# Editing an antibody Fv against a Rathayibacter DUF695 protein

The target is a DUF695 domain-containing protein from Rathayibacter, and the sequence shown may be just one domain of it.

Target sequence: MSETFLEIHVPLTREPGAPEQADDDEYLFPWIDEIETLLAELEGPVEEYDSGEEWANADGEPEYLFFVTGGTEAELAAVARSVALLPSVPTGVYATMNDSAGETGEGAPVDIGL

Starting antibody Fv: VH: QVQLQQSGAELVRPGTSVKISCKASGYGNVVYPIGWVKQRPGHGLEWIGDILSFFGAANYNEKFKGKATLTADTSSSTAYMQLSSLTSEDSAVYFCATWEFGEMYWGQGTTLTVSS VL: DIQMTQSSSSFSVSLGDRTTITCKASEDIDKYLAWFQQKPGNAPRLLISGASTLQTGVPSRFSGSGSGKDYTLSITSLQTEDVATYYCQQKYDKIRTFGGGTKLEIK

In silico complex, binder last:
Amino acid sequence: MSETFLEIHVPLTREPGAPEQADDDEYLFPWIDEIETLLAELEGPVEEYDSGEEWANADGEPEYLFFVTGGTEAELAAVARSVALLPSVPTGVYATMNDSAGETGEGAPVDIGL
Amino acid sequence: QVQLQQSGAELVRPGTSVKISCKASGYGNVVYPIGWVKQRPGHGLEWIGDILSFFGAANYNEKFKGKATLTADTSSSTAYMQLSSLTSEDSAVYFCATWEFGEMYWGQGTTLTVSS
Amino acid sequence: DIQMTQSSSSFSVSLGDRTTITCKASEDIDKYLAWFQQKPGNAPRLLISGASTLQTGVPSRFSGSGSGKDYTLSITSLQTEDVATYYCQQKYDKIRTFGGGTKLEIK
């Protein structure tokens, strides 16, 4: 009896020459705030599950995660694909299906057509 | 079983504009991200861009910025591509395509002929 | 942009033979590569994604391989319905690019 949701994983890829010690993610990764706003404005059936967070994958590479729920699995995958296709979003986006009992990053892969 | 149905062939004069439509139908009749591809005879395939209807945004190949404008009407499940300032180099077959859960679906193609 | 090169523009092959089509990227694309089949008058058909993943409904005589910059589509036991032009496409970059295509013809 757990809630299911899709984790959208976006690599935190720094631009060459960017300030290494910037504390404002909006400066380095303007897509974080952009995606949060777009997901908050969805009119259903897909909706934001929880606010996004930083995470490190199994190889230790940093990622930012977004969480969506509702709708069909196809609709969730389509929202994730739309995120991946935004002009400001870096290459390497992938998605996993997880639930509230699972550990972040241990979800099952979902093909989003990239 | 998504189906994409494109508008018919166009014969137009240089310097004009044309708008090609791509209507999605079938289960899940949501306008997913729709990609557009150009094919000139003997020149293979070129990706033009994607319309991201969930977000009201588009992603373009740099070569087509200023030439192509991608839009969508979610109420009719229809994506549109407008091509402006037409020249003979715009004569081609244009395809729309989408992806849904392990499968890729293509429109039938729209032939555009730009003739002086 | 990432340039995709298919070195052969056409092959003539006998029915039942094995053939391979190659595709080279200008930079490492980490297996973000698709293969498409297109017959005259038709839209392209996705055959292989992720360099080696065969799509549903595609005959098992098709296979893909490769890594880094170098990728290959193989067709064993060529059939008449395999006469087509084959394109690779990189999906590593958001500016997606296709190879120039390789046309298979029957001797």

The site includes the target's helical stretch from A74 to L85, helical residues L38 and L39, and nearby loops, among them L86 to G92 and the tail from D111 to L114. Binder residues are marked VH or VL and numbered sequentially along each chain.

Nothing here is measured in a lab: every structure is computed, and every effect is judged from the modelled interface. Each design is compared with the current lead, the best so far, which is initially the starting Fv.

## VH E100->D

VH E100, in CDR-H3, only grazes the target's A74. What happens if this acidic side chain is shortened?

Prediction: Affinity is expected to stay about the same, and the edit is not kept. Aspartate grazes A74 too, so side-chain length probably matters little here.

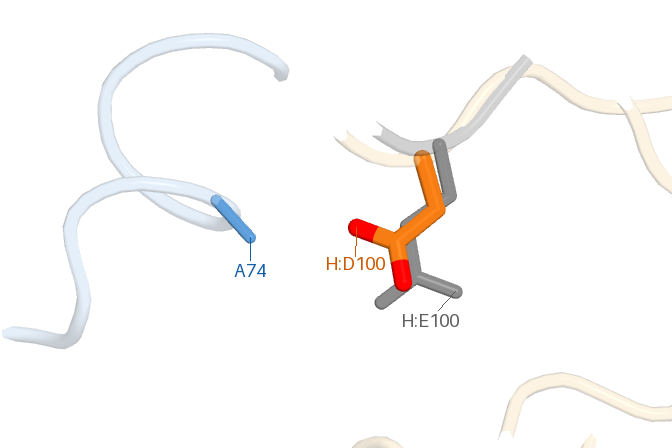
VH E100->D beside target A74, with the old side chain gray, the new one orange and the target blue. Here and below, any dashes link polar atoms that lie close in one sampled model; only those that persist from model to model count as bonds in the text.

## VH P33->K + VH W99->Y

VH P33, in CDR-H1, rests against target R81 and S82. VH W99, in CDR-H3, contacts target R81 and G113 and hydrogen-bonds to R81 through its backbone. How do lysine and tyrosine fare in their places?

Prediction: The pair is expected to reduce affinity sharply, and no reliable complex emerges. Lysine may be repelled by R81, and tyrosine offers less ring surface, but their effects cannot be separated.

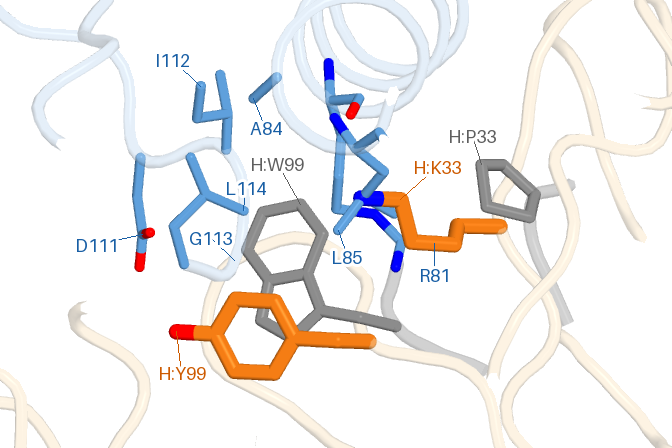
VH P33->K + VH W99->Y laid onto the earlier pose, with target residues including R81, L85 and G113.

## VH F55->V + VL K94->W

VH F55, in CDR-H2, lies against target L38, L39, S82, V83 and L86. VL K94, in CDR-L3, touches target L85 and hydrogen-bonds to the backbone of L86, P87 and V89. What follows from valine and tryptophan here?

Prediction: These edits are expected to reduce affinity greatly, leaving the binding pose uncertain. Valine may underfill the hydrophobic patch, while tryptophan lacks lysine's flexible reach to backbone carbonyls. Either or both could be responsible.

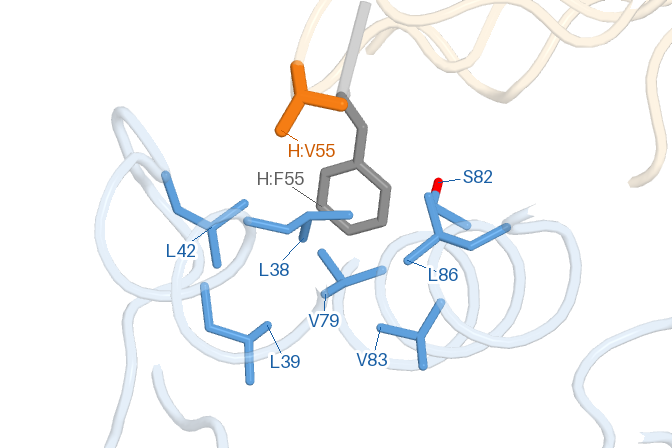
VH F55->V with target L38, L39, L42, V79, S82, V83 and L86.

## VH F55->I

What if the ring of VH F55, on that same patch around target L38 and V83, gives way to isoleucine?

Prediction: Isoleucine is expected to reduce affinity. It holds on to target L38 and L86 but loses L39, S82 and V83. Hydrophobicity alone seems insufficient, as the branched chain covers less than the broad ring.

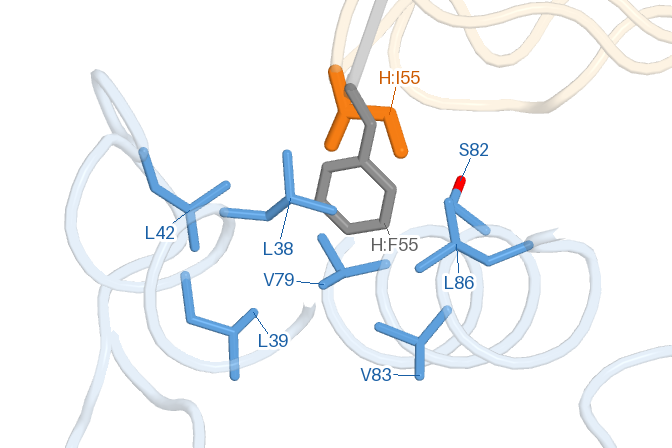
VH F55->I among target residues including L38, L39, V83 and L86.

## VH F54->P

The neighbouring ring, VH F54, leans on target A78 and V79. What does proline do here?

Prediction: Little change in affinity is expected, and the starting Fv remains the current lead. Proline touches target L42 instead. The backbone of VH S53 gains a hydrogen bond to target S82, and VH F101 reaches target A77 and D111, which may offset the lost ring.

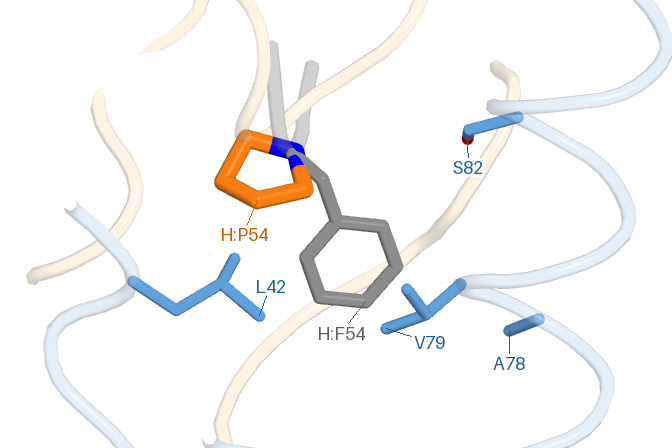
VH F54->P near target L42, A78, V79 and S82.

## VH L52->R

VH L52, in CDR-H2, nestles against target L85 and L86. How does a long, positive arginine compare?

Prediction: Arginine is expected to reduce affinity severely, and the Fv cannot be placed with confidence. A bulky charged group probably fits poorly against these leucines.

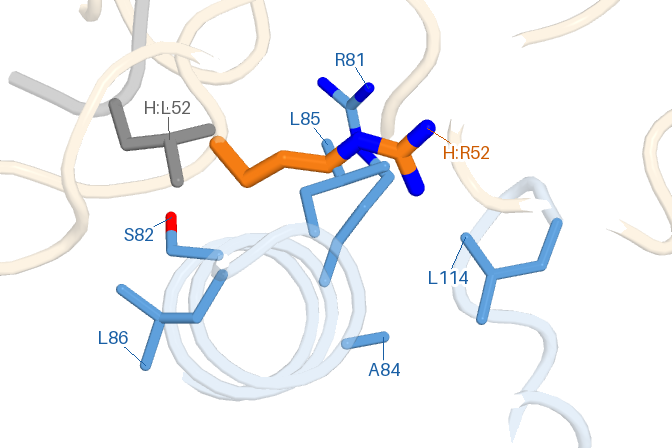
VH L52->R laid onto the earlier pose, with target residues including R81, L85 and L86.

## VH P33->L

VH P33 meets the target helix at R81 and S82. What is the effect of a larger, nonpolar leucine?

Prediction: The edit is expected to reduce affinity. Leucine contacts target L85 instead, while VH F54 loses target A78 and VH F101 loses target E73. Compact, rigid proline may seat the surrounding loops better.

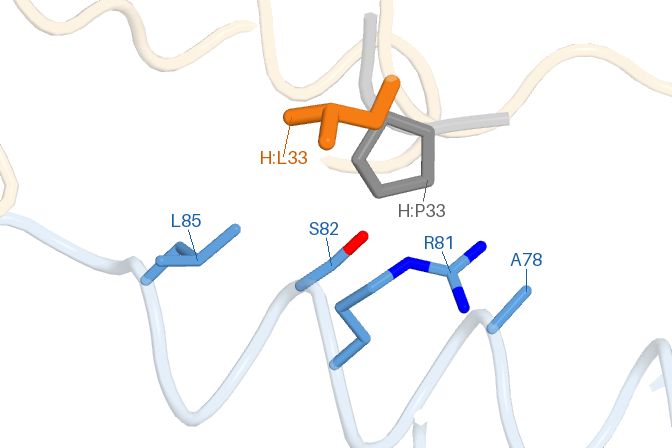
VH P33->L with target A78, R81, S82 and L85.

## VH L52->F

What if VH L52, against target L85 and L86, becomes an aromatic phenylalanine?

Prediction: A steep fall in affinity is expected, with no dependable pose. Since an uncharged ring fares as poorly as arginine, bulk is the likelier shared problem.

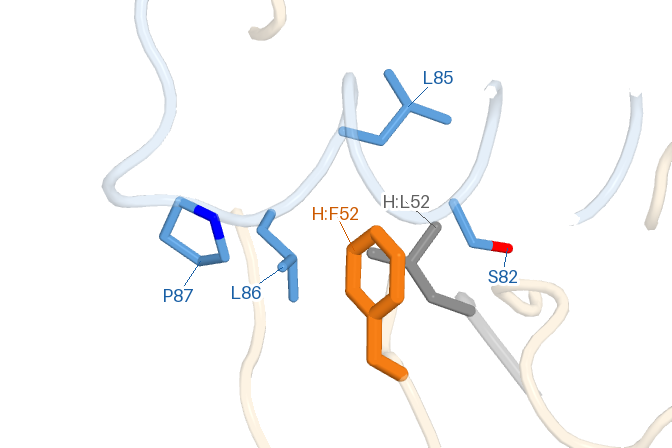
VH L52->F beside target S82, L85, L86 and P87.

## VH L52->A

And what if VH L52, facing the same target leucines, shrinks to alanine?

Prediction: Affinity is expected to hold roughly steady, so leucine stays. Alanine touches target S82 instead, and VH N59 picks up target P87. This position appears to tolerate a smaller side chain far better than a larger one.

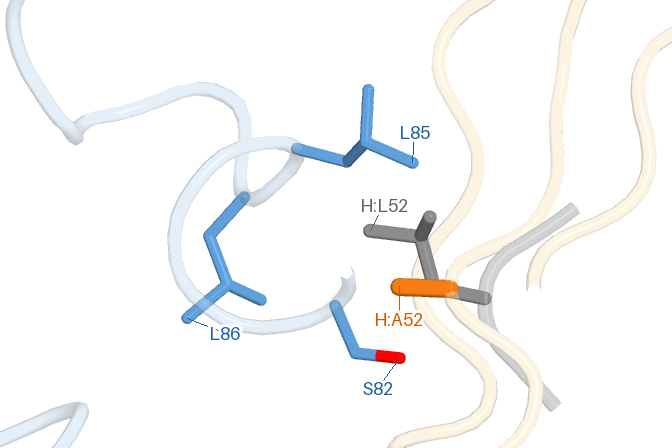
VH L52->A with target S82, L85 and L86.

## VH D50->K

VH D50, in CDR-H2, makes only glancing contact with target L85. What does reversing its charge do?

Prediction: Lysine is expected to reduce affinity drastically, and the complex has no trustworthy arrangement. So faint a contact does not explain this. The longer, positive chain may disturb the Fv's own binding surface.

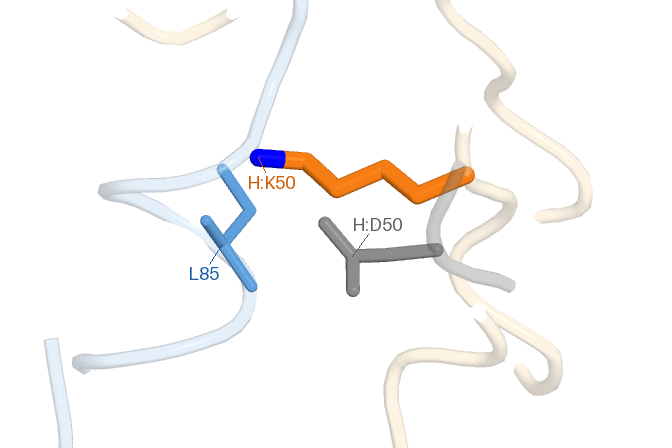
VH D50->K next to target L85.

## VH M104->E + VL K91->Y

VH M104, in CDR-H3, has no lasting contact with the target, and VL K91, in CDR-L3, just brushes target G113 and L114. How do glutamate and tyrosine perform?

Prediction: Together they are expected to reduce affinity markedly. Neither steadily touches the target. VH P33, W99 and F101 lose target R81, G113 and E73 respectively, although VH N59 gains target P87 and VH F101 gains target A77. Either edit might shift the loops indirectly.

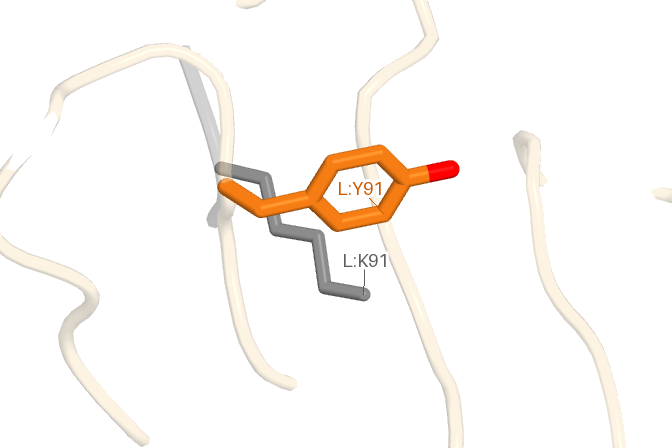
VL K91->Y with the old binder laid onto the new pose and no target residue near enough to draw.

## VH S53->A

VH S53, in CDR-H2, makes no consistent contact with the target. Does removing its hydroxyl matter?

Prediction: Alanine is expected to enhance affinity, and this design becomes the current lead. It has no steady target contact either, so contacts do not explain the gain. It may help shape the loop carrying VH F54 and F55.

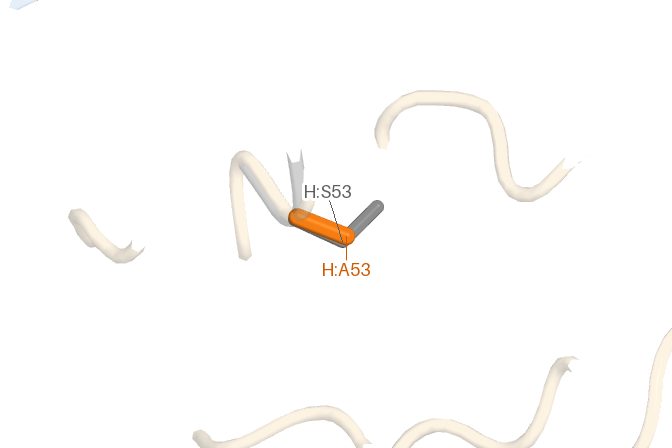
VH S53->A, with no target residue near enough to draw.

## VH F55->I, with VH A53 in place

In the current lead, VH F55 touches target L42 as well as L38, L39, S82, V83 and L86. How does isoleucine fare in this setting?

Prediction: Once again it is expected to reduce affinity, and phenylalanine stays. Isoleucine retains target L38, S82 and L86 but gives up L39, L42 and V83, while VH F54 loses target A78. The repeat supports the idea that this patch suits a broad ring.

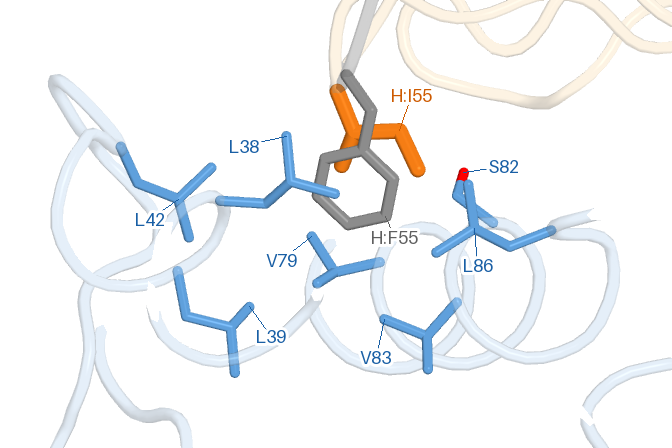
VH F55->I with target residues including L38, L42, S82 and L86.

## VL K91->T

In the current lead, VL K91 hydrogen-bonds to the backbone of target G113. What comes of a short, neutral threonine?

Prediction: The edit is expected to enhance affinity and is carried forward alongside VH A53. Threonine loses the hydrogen bond and only skims target L114, so contacts offer no clear reason. A small, uncharged residue may be easier to accommodate near the target's tail.

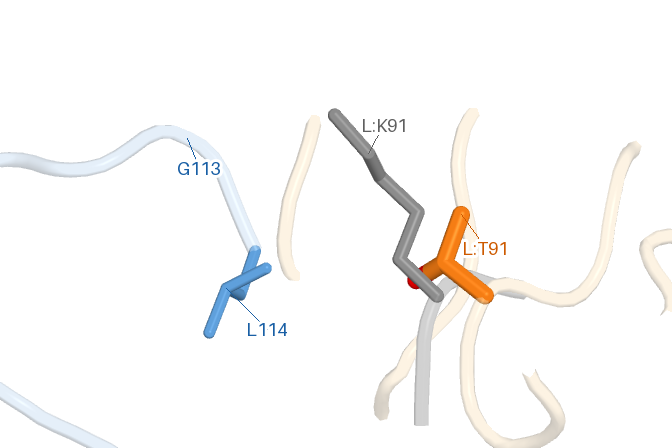
VL K91->T beside target G113 and L114.

## VL Y32->L + VL K94->F

VL Y32, in CDR-L1, lies against target T91 and L114. VL K94 contacts target L85 and L86 and hydrogen-bonds to the V89 backbone. What do two nonpolar replacements bring?

Prediction: They are expected to reduce affinity heavily, and no convincing pose is found. Phenylalanine cannot make lysine's hydrogen bond, and leucine lacks tyrosine's flat face. Both designs with an aromatic at VL 94 fare poorly, but each includes another edit.

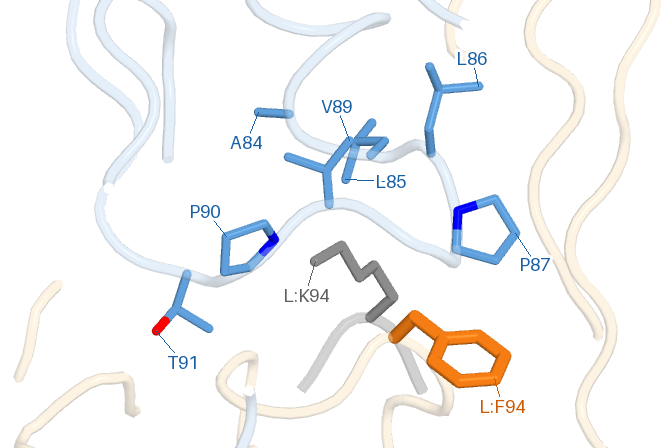
VL K94->F with the target stretch from A84 to T91.

## VH V31->L + VH F101->D

VH V31, in CDR-H1, has no persistent target contact, while VH F101, in CDR-H3, rests on target A74. What results from leucine and aspartate here?

Prediction: This pair is expected to enhance affinity, and both edits are kept. Neither new residue steadily touches the target. VH Y32, F55 and N59 gain contact with target E75, L42 and P87 respectively, while VH P33 loses target R81. VL R96 also no longer sits close to the like-charged R81. A subtle reseating may ease that repulsion, though neither edit can be credited alone.

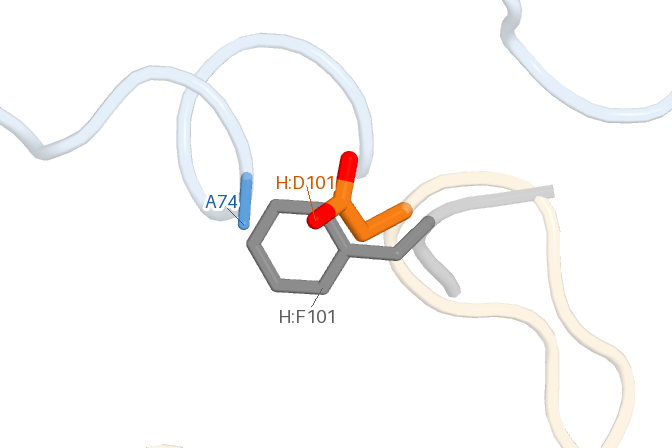
VH F101->D near target A74.

## The resulting design

The best design combines VH V31->L + VH S53->A + VH F101->D + VL K91->T. It is expected to enhance affinity greatly over the starting Fv, and its modelled interface is confident.

Final Fv: VH: QVQLQQSGAELVRPGTSVKISCKASGYGNVLYPIGWVKQRPGHGLEWIGDILAFFGAANYNEKFKGKATLTADTSSSTAYMQLSSLTSEDSAVYFCATWEDGEMYWGQGTTLTVSS VL: DIQMTQSSSSFSVSLGDRTTITCKASEDIDKYLAWFQQKPGNAPRLLISGASTLQTGVPSRFSGSGSGKDYTLSITSLQTEDVATYYCQQTYDKIRTFGGGTKLEIK

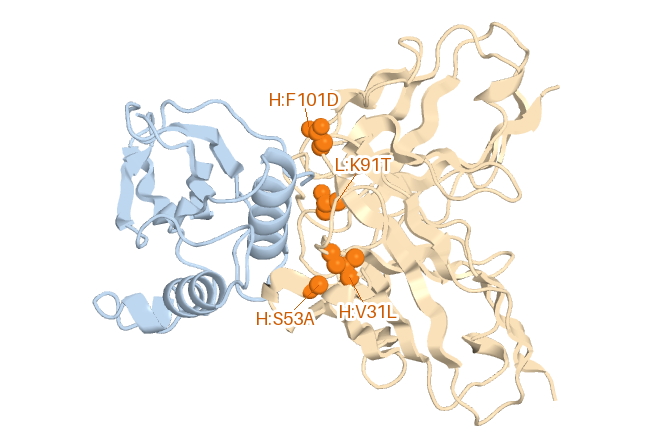
The whole final complex, with the target pale blue, the binder pale orange and side chains that differ from the start as orange spheres.

## What this target wants from a binder

The predictions favor a broad aromatic ring at VH 55, covering the target's L38, L39, L42, V83 and L86. Beside it, VH 52 suits leucine or something smaller against target L85 and L86, and VH 33 suits compact proline against the helix. VH F54 adds hydrophobic contact, though proline is tolerated there.

The modelled interface also rests on VH W99 against target R81 and the tail, VH Y32 on target E75 and A78, and VL Y32 and Y92 on target T91. VH N59 and VL K94 supply hydrogen bonds to the target backbone at L85 and V89. These appear worth keeping, although none is tested alone.

The predicted gains come from positions with little or no direct contact: alanine at VH 53, threonine at VL 91, and leucine at VH 31 paired with aspartate at VH 101. The predictions argue against bulk at VH 52, leucine at VH 33, a smaller aliphatic residue at VH 55 and lysine at VH 50, and less certainly against an aromatic at VL 94.